Researcher: A phenylalanine sits on a loop of our target, a DUF4279 domain-containing protein from Enterobacterales, just along the chain from a lysine and an arginine. The site spans that loop and a set of strands.

The target sequence is MTKTTVQAEFSISGDEKLDIVKITEMLNINPSKAAIKGERNLNVKREFYHPTSYWIVRTDKEKSYDVEIQTKKILEKFSDKKNELIKIKELYNASISLCLFIEIVDNEKPAIGWSAETNLFLGSIGAESFLDLYIY

The starting minibinder is NYVEIEVNVILYPDGLINLSAKVYYHVGGEKIPMADIRINLSLEDRDDPVEFRYLKKSEDEKYEAPIRIRFEKSEDGKGVVVRVSAHVRKLPQ

Here is the predicted structure of the unmutated complex.
Amino acid sequence: MTKTTVQAEFSISGDEKLDIVKITEMLNINPSKAAIKGERNLNVKREFYHPTSYWIVRTDKEKSYDVEIQTKKILEKFSDKKNELIKIKELYNASISLCLFIEIVDNEKPAIGWSAETNLFLGSIGAESFLDLYIY
Amino acid sequence: NYVEIEVNVILYPDGLINLSAKVYYHVGGEKIPMADIRINLSLEDRDDPVEFRYLKKSEDEKYEAPIRIRFEKSEDGKGVVVRVSAHVRKLPQ
């Protein structure tokens, strides 16, 4: 692990089944990963079932000195989808969040913050934001 | 207030991984159990990270914890890197 990286993840998740095909159609955005609660987790050899449902879009894990670079990539995809996102939350009793995964290496800290545009968008759809910070 | 995560990981000689993750929320001097998660898996034939996502509730249903557990092979291919994250939020009552 040689460089500080940032990855942004926009997620729709819940404790009920999600209709992944319908969500994808409503948003006209393909997810990076998705799962339906109770269905087999095919990414593992052993028999596991998904404990929750999720539909997520992730940026690449990139060297970055400013988290806003990654959050803007998310906003470019979703900023015109507010009505659809609100409807999805209601249809599936789902939560929407933006998570920043930050791996800091050798004390090379990125700028960490949310722009007014990002805050307005998240607020308009009732989404939370989180920071998962790993310091090496 | 804070979240406590207790993680125990065993990597067996045959490549099996056993993880135990316990999550607690500390509020007002109380220690509230949020999760007790146990995972057994092997990363054989898979180089991509494997991720498990949970939504756990406290017994009194006042709190909810989204939890993410991610497994990936170490850079030398001989071990495993486990990342556990948890957030706790208060539910409307």
């Amino acid at each position: 692990m040689t460089k500080t990286t940032v990855q942004a993840e926009f997620s729709i998740s819940g404790d009920e089944k999600l209709d992944i095909v319908k969500i994808t159609e409503m948003l006209n955005i393909n997810p990076s990963k998705a799962a339906i609660k109770g269905e087999r987790n095919l990414n593992v050899k052993r028999e596991f079932y998904h404990p929750t449902s999720y539909w997520i879009v992730r940026t690449d894990k990139e060297k970055s000195y400013d988290v806003e670079i990654q959050t803007k990539k998310i906003l470019e995809k979703f900023s015109d989808k507010k009505n659809e996102l609100i409807k999805i939350k209601e249809l599936y009793n789902a939560s929407i969040s933006l998570c920043l995964f930050i791996e800091i290496v050798d004390n090379e800290k990125p700028a960490i913050g949310w722009s007014a545009e990002t805050n307005l968008f998240l607020g308009s759809i009732g989404a939370e934001s989180f920071l998962d910070l790993y310091i090496y | 207030n804070y979240v406590e995560i207790e993680v125990n990981v065993i990597l067996y000689p045959d490549g099996l991984i056993n993880l135990s993750a316990k999550v607690y929320y500390h509020v007002g001097g109380e220690k509230i159990p949020m999760a007790d998660i146990r995972i057994n898996l092997s990363l054989e034939d898979r180089d991509d990270p494997v991720e498990f996502r949970y939504l756990k509730k406290s017994e009194d249903e006042k709190y909810e914890a989204p939890i993410r557990i991610r497994f990936e092979k170490s850079e030398d291919g001989k071990g495993v890197v486990v990342r556990v994250s948890a957030h706790v939020r208060k539910l409307p009552q």

How do they meet?

Modeller: The structures are computed, and each replacement's effect is inferred from those predictions, with nothing measured. That phenylalanine is target Phe48, and binder Ile39 and Phe52 rest against it. Along the binder's fourth strand, Glu51 and Arg53 form salt bridges with target Arg58 and Glu9, respectively. The binder loop before that strand meets the target loop, while the sixth strand lies across target Phe130, Asp132 and Tyr134.

Researcher: Would the R46F variant, changed in that binder loop, bind less well than the start?

Modeller: No, it is predicted to bind far better, and it becomes the working design. Binder Arg46 hydrogen-bonds to the backbone of target Leu42 and Asn43, whereas phenylalanine only grazes Asn43. The gains appear nearby: binder Leu41 meets target Phe48, and binder Asp45 and Asp47 pair with target Arg46 and Lys45. Removing a positive charge may help the loop settle against this basic stretch.

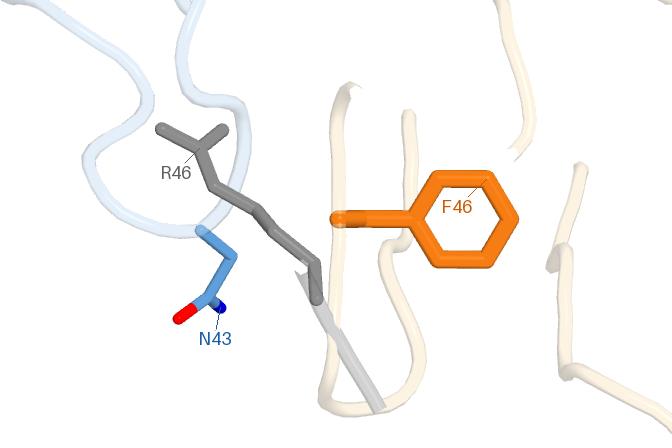
R46F near target Asn43, with the old binder laid onto the new pose; the old side chain is gray, the new one orange and the target blue. Only one of the repeated predictions is pictured each time, with dashes for its possible hydrogen bonds; the text follows the consensus of the predictions, so the two can differ.

Researcher: Up, down or flat: binding after R53V, on the fourth strand?

Modeller: Down, in the prediction, so Arg53 stays. Valine still touches target Tyr54 but gives up the salt bridge to Glu9 and the backbone hydrogen bond to Thr52. Binder Arg68 takes over the pairing with Glu9, so the missing hydrogen bond may be the greater cost.

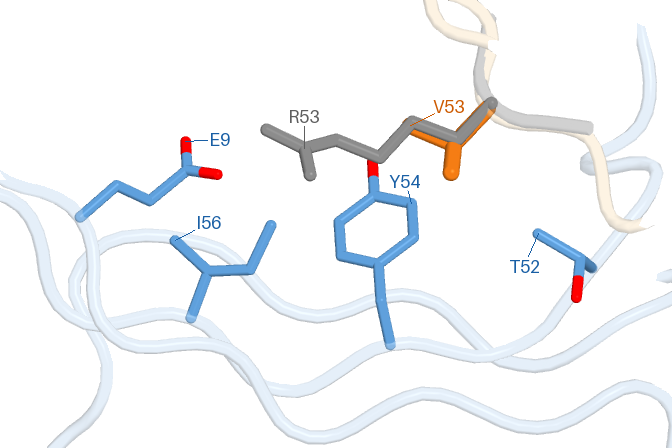
R53V with target Glu9, Thr52, Tyr54 and Ile56.

Researcher: Does E51R, on the same strand, improve recognition of the target?

Modeller: No, predicted recognition becomes far worse. Binder Glu51 makes a backbone hydrogen bond with target Asn41 in the working design. The variant cannot be placed reliably, so its contacts are unknown, though a positive charge near target Arg58 would plausibly be repelled.

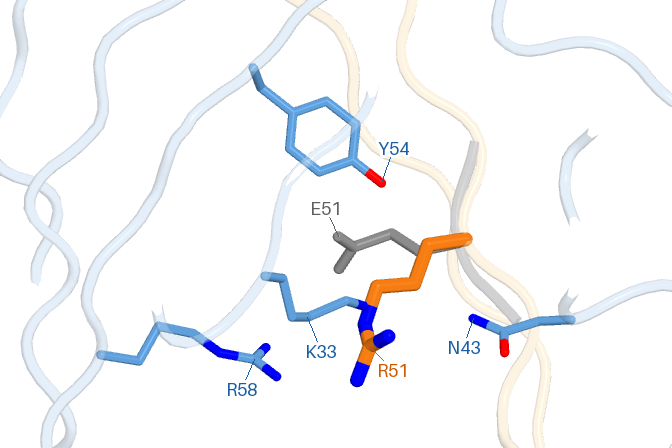
E51R laid onto the earlier design's pose, with target Lys33, Asn43, Tyr54 and Arg58.

Researcher: Would D45E, in the binder loop, weaken binding?

Modeller: No, it is expected to bind about as well, and Asp45 stays. Either acid lies against target Arg46, forms a salt bridge with it, and bonds backbone to backbone with target Lys45. There seems to be room for the longer side chain.

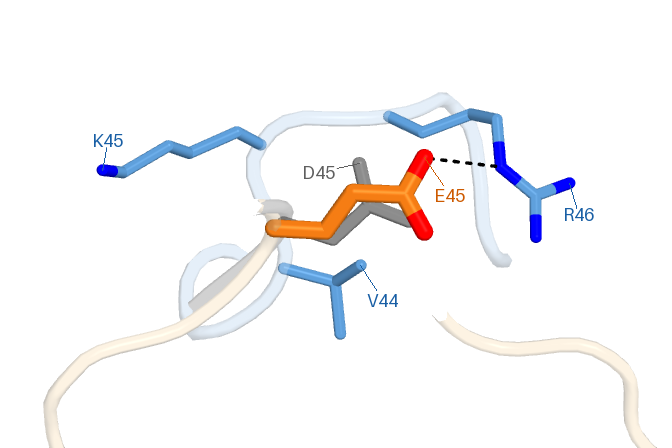
D45E with target Val44, Lys45 and Arg46.

Researcher: Is binding up, down or flat after D47G, further along that loop?

Modeller: Flat, as modelled, so it is not kept. Glycine loses the aspartate's salt bridge to target Lys45, and binder Glu51 loses its bond to target Asn41. Other contacts form, including binder Asp45 against target Val44, so the losses may be minor or offset.

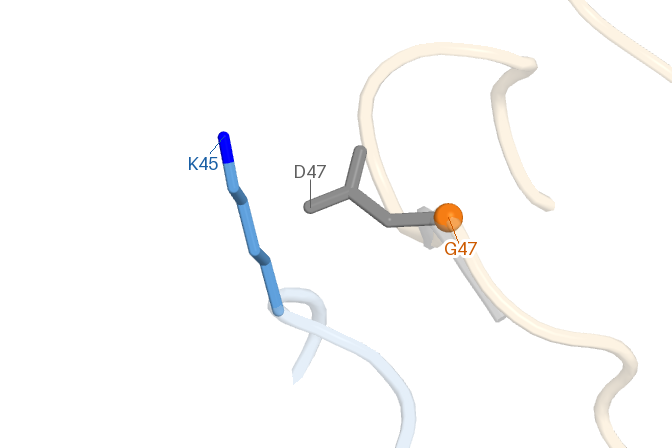
D47G beside target Lys45.

Researcher: Does H87K, on the sixth strand, confer better recognition?

Modeller: No, computed recognition is essentially unaffected, and His87 stays. Lysine lies against target Phe130 as histidine does, but lacks its hydrogen bond to target Asp132. That bond appears dispensable.

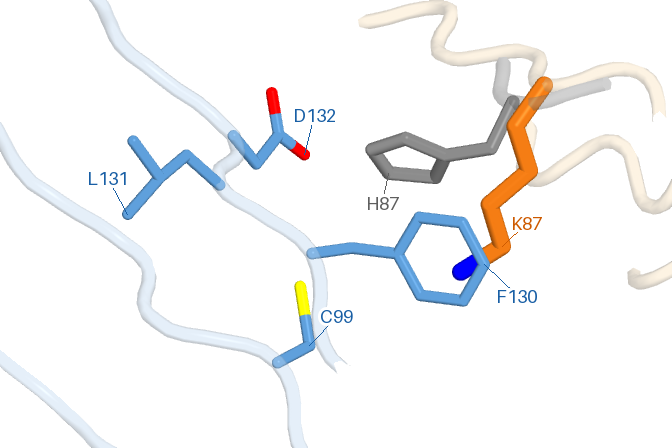
H87K with target Cys99, Phe130, Leu131 and Asp132.

Researcher: Would L41V, on the third strand, bind less well than the working design?

Modeller: No, about as well by prediction, and Leu41 remains. The smaller valine still reaches target Phe48, and binder Ile39 joins it there. Either hydrophobic side chain seems adequate beside the ring.

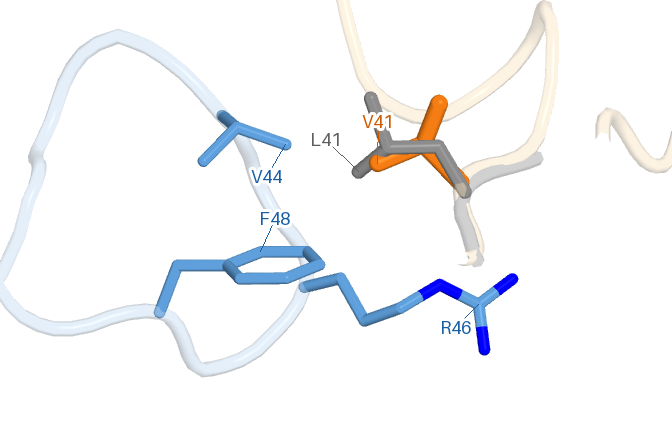
L41V with target Val44, Arg46 and Phe48.

Researcher: Up, down or flat after F46Y in the binder loop?

Modeller: Predicted binding is flat, so Phe46 stays. Both rings only brush target Asn43, and tyrosine's hydroxyl finds no new partner on the target.

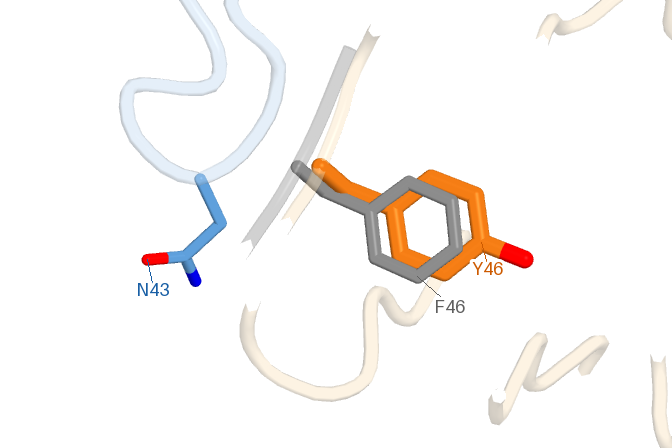
F46Y beside target Asn43.

Researcher: Does E51Q improve recognition?

Modeller: No, modelled recognition worsens sharply. Glutamine is nearly the shape of glutamate and can still make hydrogen bonds, yet it gives no trustworthy pose. Since neutralizing and reversing the charge both cost so much, I infer that binder position 51 needs its acid, probably to face target Arg58.

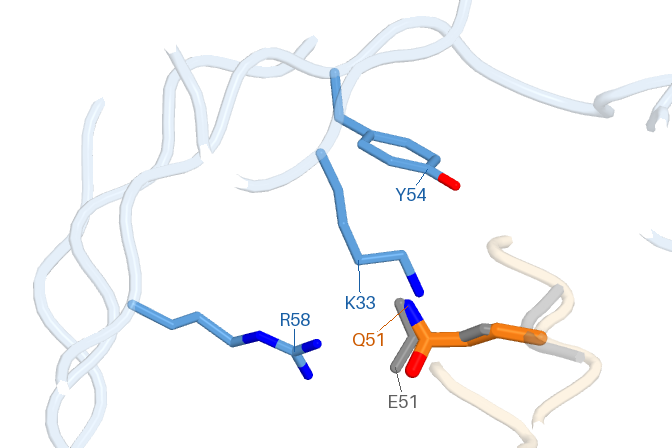
E51Q laid onto the earlier design's pose, with target Lys33, Tyr54 and Arg58.

Researcher: Would V50T, on the fourth strand, bind less well?

Modeller: No, predicted binding is about the same, and Val50 stays. Valine touches target Asn43 and Val44, while the similarly shaped but polar threonine keeps only Val44. Backbone hydrogen bonds shift too, with binder Asn40 and Glu51 losing theirs and binder Glu44 gaining one to target Lys45.

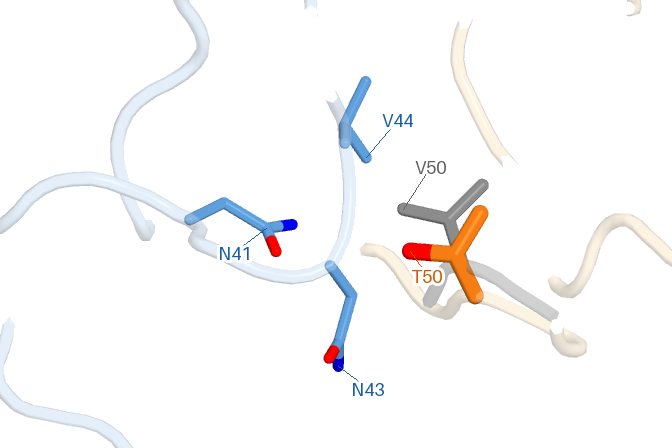
V50T with target Asn41, Asn43 and Val44.

Researcher: And L16E, on the second strand: up, down or flat?

Modeller: Up, the prediction says, and it joins R46F in the working design. Leucine has no lasting contact with the target, but glutamate forms a salt bridge with target Arg46. Binder Ile39 and Glu44 also gain contacts, while binder Asp47 loses its bridge. Those same gains accompany V50T without benefit, so the new charge pair is the likelier cause.

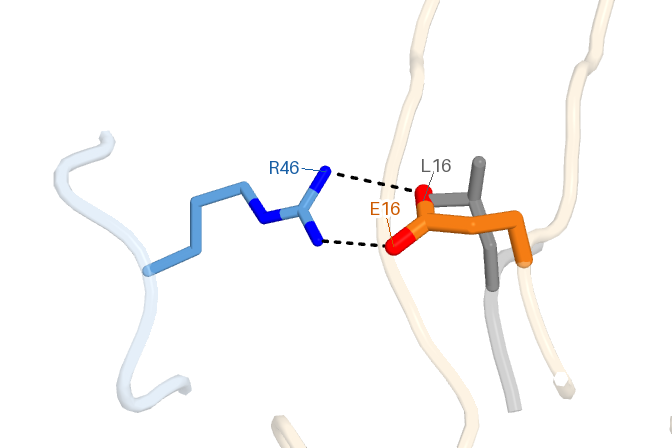
L16E beside target Arg46.

Researcher: Does R53H confer improved recognition?

Modeller: Yes, predicted recognition improves, and His53 is carried forward. Histidine keeps the contact with target Tyr54 and the backbone hydrogen bond to target Thr52, while removing a positive charge near target Arg58. Binder Arg68 again picks up target Glu9. Valine also removes that charge but loses the Thr52 bond, so the benefit may lie in easing repulsion while keeping the strand seated.

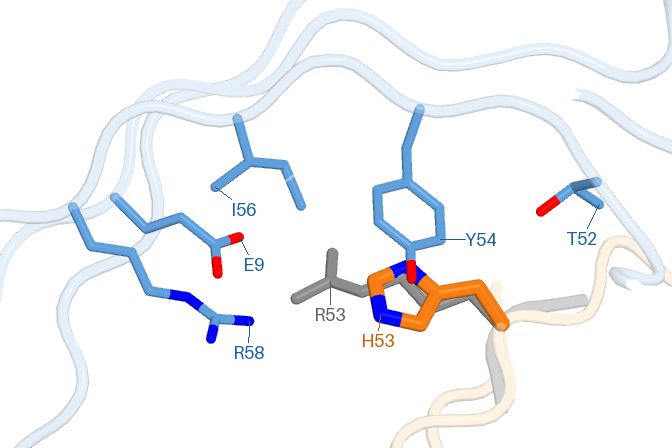
R53H with target Glu9, Thr52, Tyr54, Ile56 and Arg58.

Researcher: Would V84I, on the sixth strand, bind less well than this working design?

Modeller: No, it is computed to bind about as well, so Val84 stays. Both side chains only skim target Tyr134, and the extra carbon adds no contact.

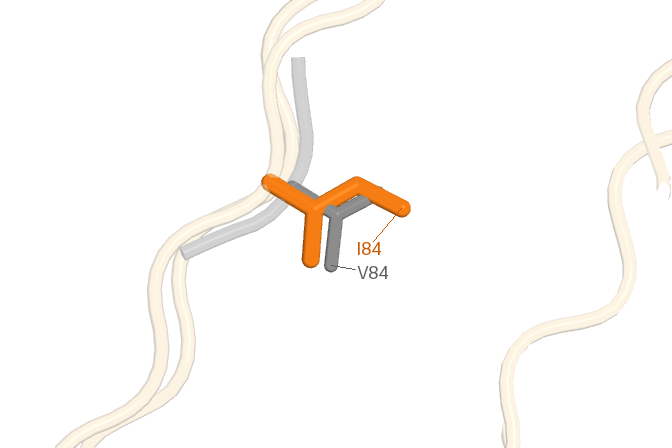
V84I, with no target residue close enough to be drawn.

Researcher: Does binding rise, fall or stay flat with N40E, on the third strand?

Modeller: It stays flat in the prediction, and Asn40 remains. Both residues make a backbone hydrogen bond with target Arg46. The added acid forms no salt bridge, which suggests that negative charge needs the right placement to help.

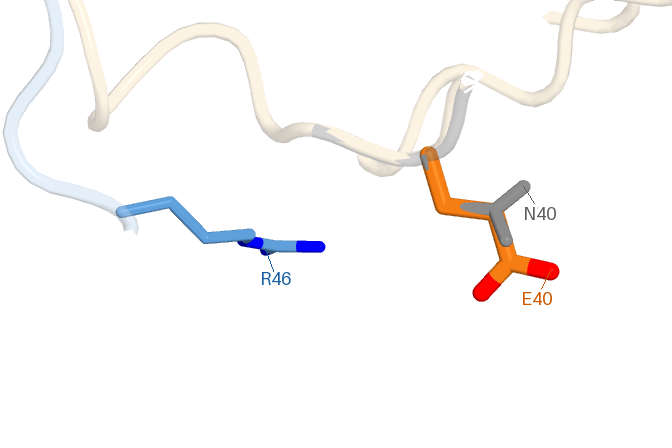
N40E beside target Arg46.

Researcher: Is the target better recognized after R83P, on the sixth strand?

Modeller: No, modelled recognition is about the same, and Arg83 stays. The arginine lies against target Phe101 and Tyr134, pairs with Glu103 and hydrogen-bonds to Tyr136. Proline loses all of that. Relief of repulsion from target Lys61 and new contacts from binder Leu55 to target Gly14 and Asp15 might compensate, but the contacts don't clearly explain the tie.

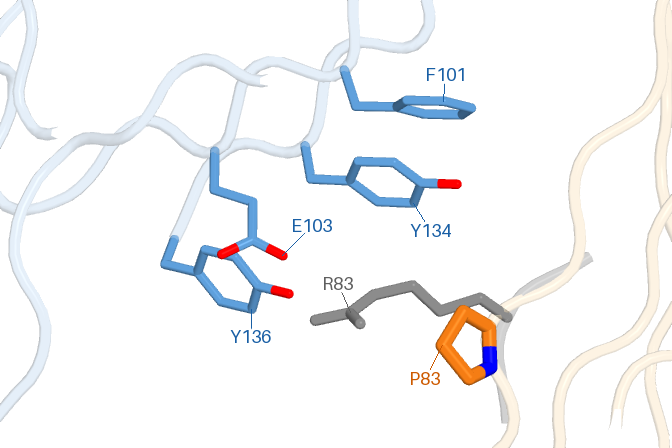
R83P with target Phe101, Glu103, Tyr134 and Tyr136.

Researcher: Would the D45I variant bind less well?

Modeller: Yes, it is predicted to bind far less well, and it is dropped. Isoleucine merely grazes target Asn43, losing the packing and salt bridge with target Arg46 and the backbone bond with Lys45. Binder Glu44 and Glu51 lose their backbone hydrogen bonds as well. Given that glutamate is tolerated here, an acid probably anchors the two loops together.

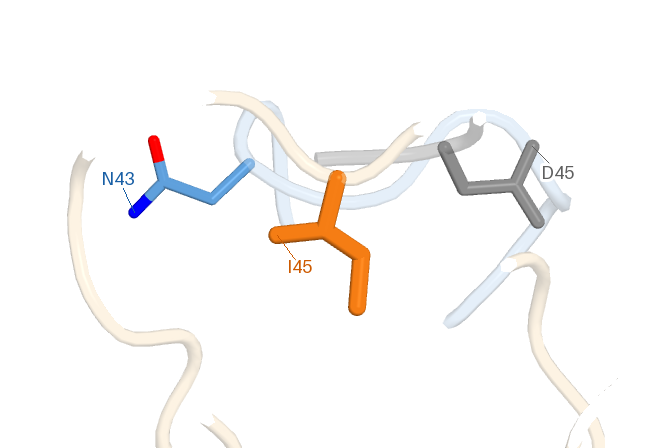
D45I near target Asn43, with the old binder laid onto the new pose.

Researcher: Up, down or flat: binding after F46L?

Modeller: Down, as computed, so Phe46 is retained. Leucine loses even the light touch on target Asn43. Binder Leu41 also leaves target Phe48, and binder Glu44 and Asp45 lose their backbone bonds to target Lys45. Leucine is uncharged too, so removing arginine's charge is unlikely to be the whole story. An aromatic ring may help shape the binder loop.

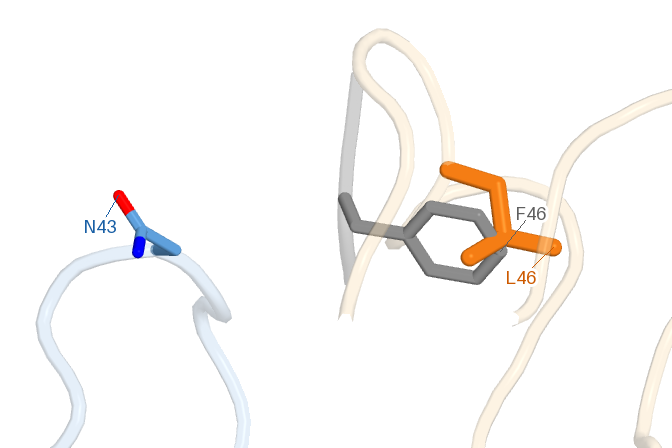
F46L beside target Asn43.

Researcher: Which design ranks highest across the rounds?

Modeller: The one carrying R46F, L16E and R53H. It is predicted to bind far better than the start, with a confidently modelled interface.

Its sequence is NYVEIEVNVILYPDGEINLSAKVYYHVGGEKIPMADIRINLSLEDFDDPVEFHYLKKSEDEKYEAPIRIRFEKSEDGKGVVVRVSAHVRKLPQ

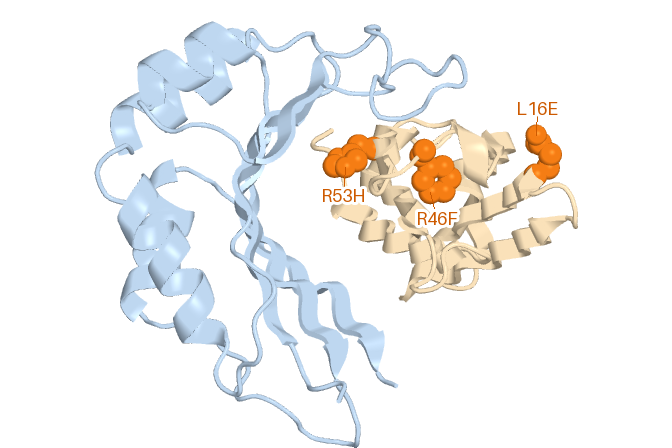
The final complex, with the target pale blue, the binder pale orange and the side chains that differ from the start as orange spheres.

Researcher: What does this target want from a binder?

Modeller: The predictions favor acids facing its arginines: binder Glu16 and an aspartate or glutamate at 45 for target Arg46, and binder Glu51 for target Arg58. They favor phenylalanine or tyrosine at binder position 46, despite little direct contact, and histidine at 53, against target Thr52 and Tyr54. Hydrophobic side chains at binder positions 39, 41 and 52 cover target Phe48, although only 41 is varied here.

Binder positions 40, 41, 47, 50, 83, 84 and 87 each tolerate the one replacement tried. The changes to avoid most, by these predictions, are neutralizing or reversing the charge at 51 and trading the acid at 45 for isoleucine, followed by leucine at 46 and valine at 53. Arginine at 46 is also strongly disfavored, even though it makes more direct contact than the ring that replaces it.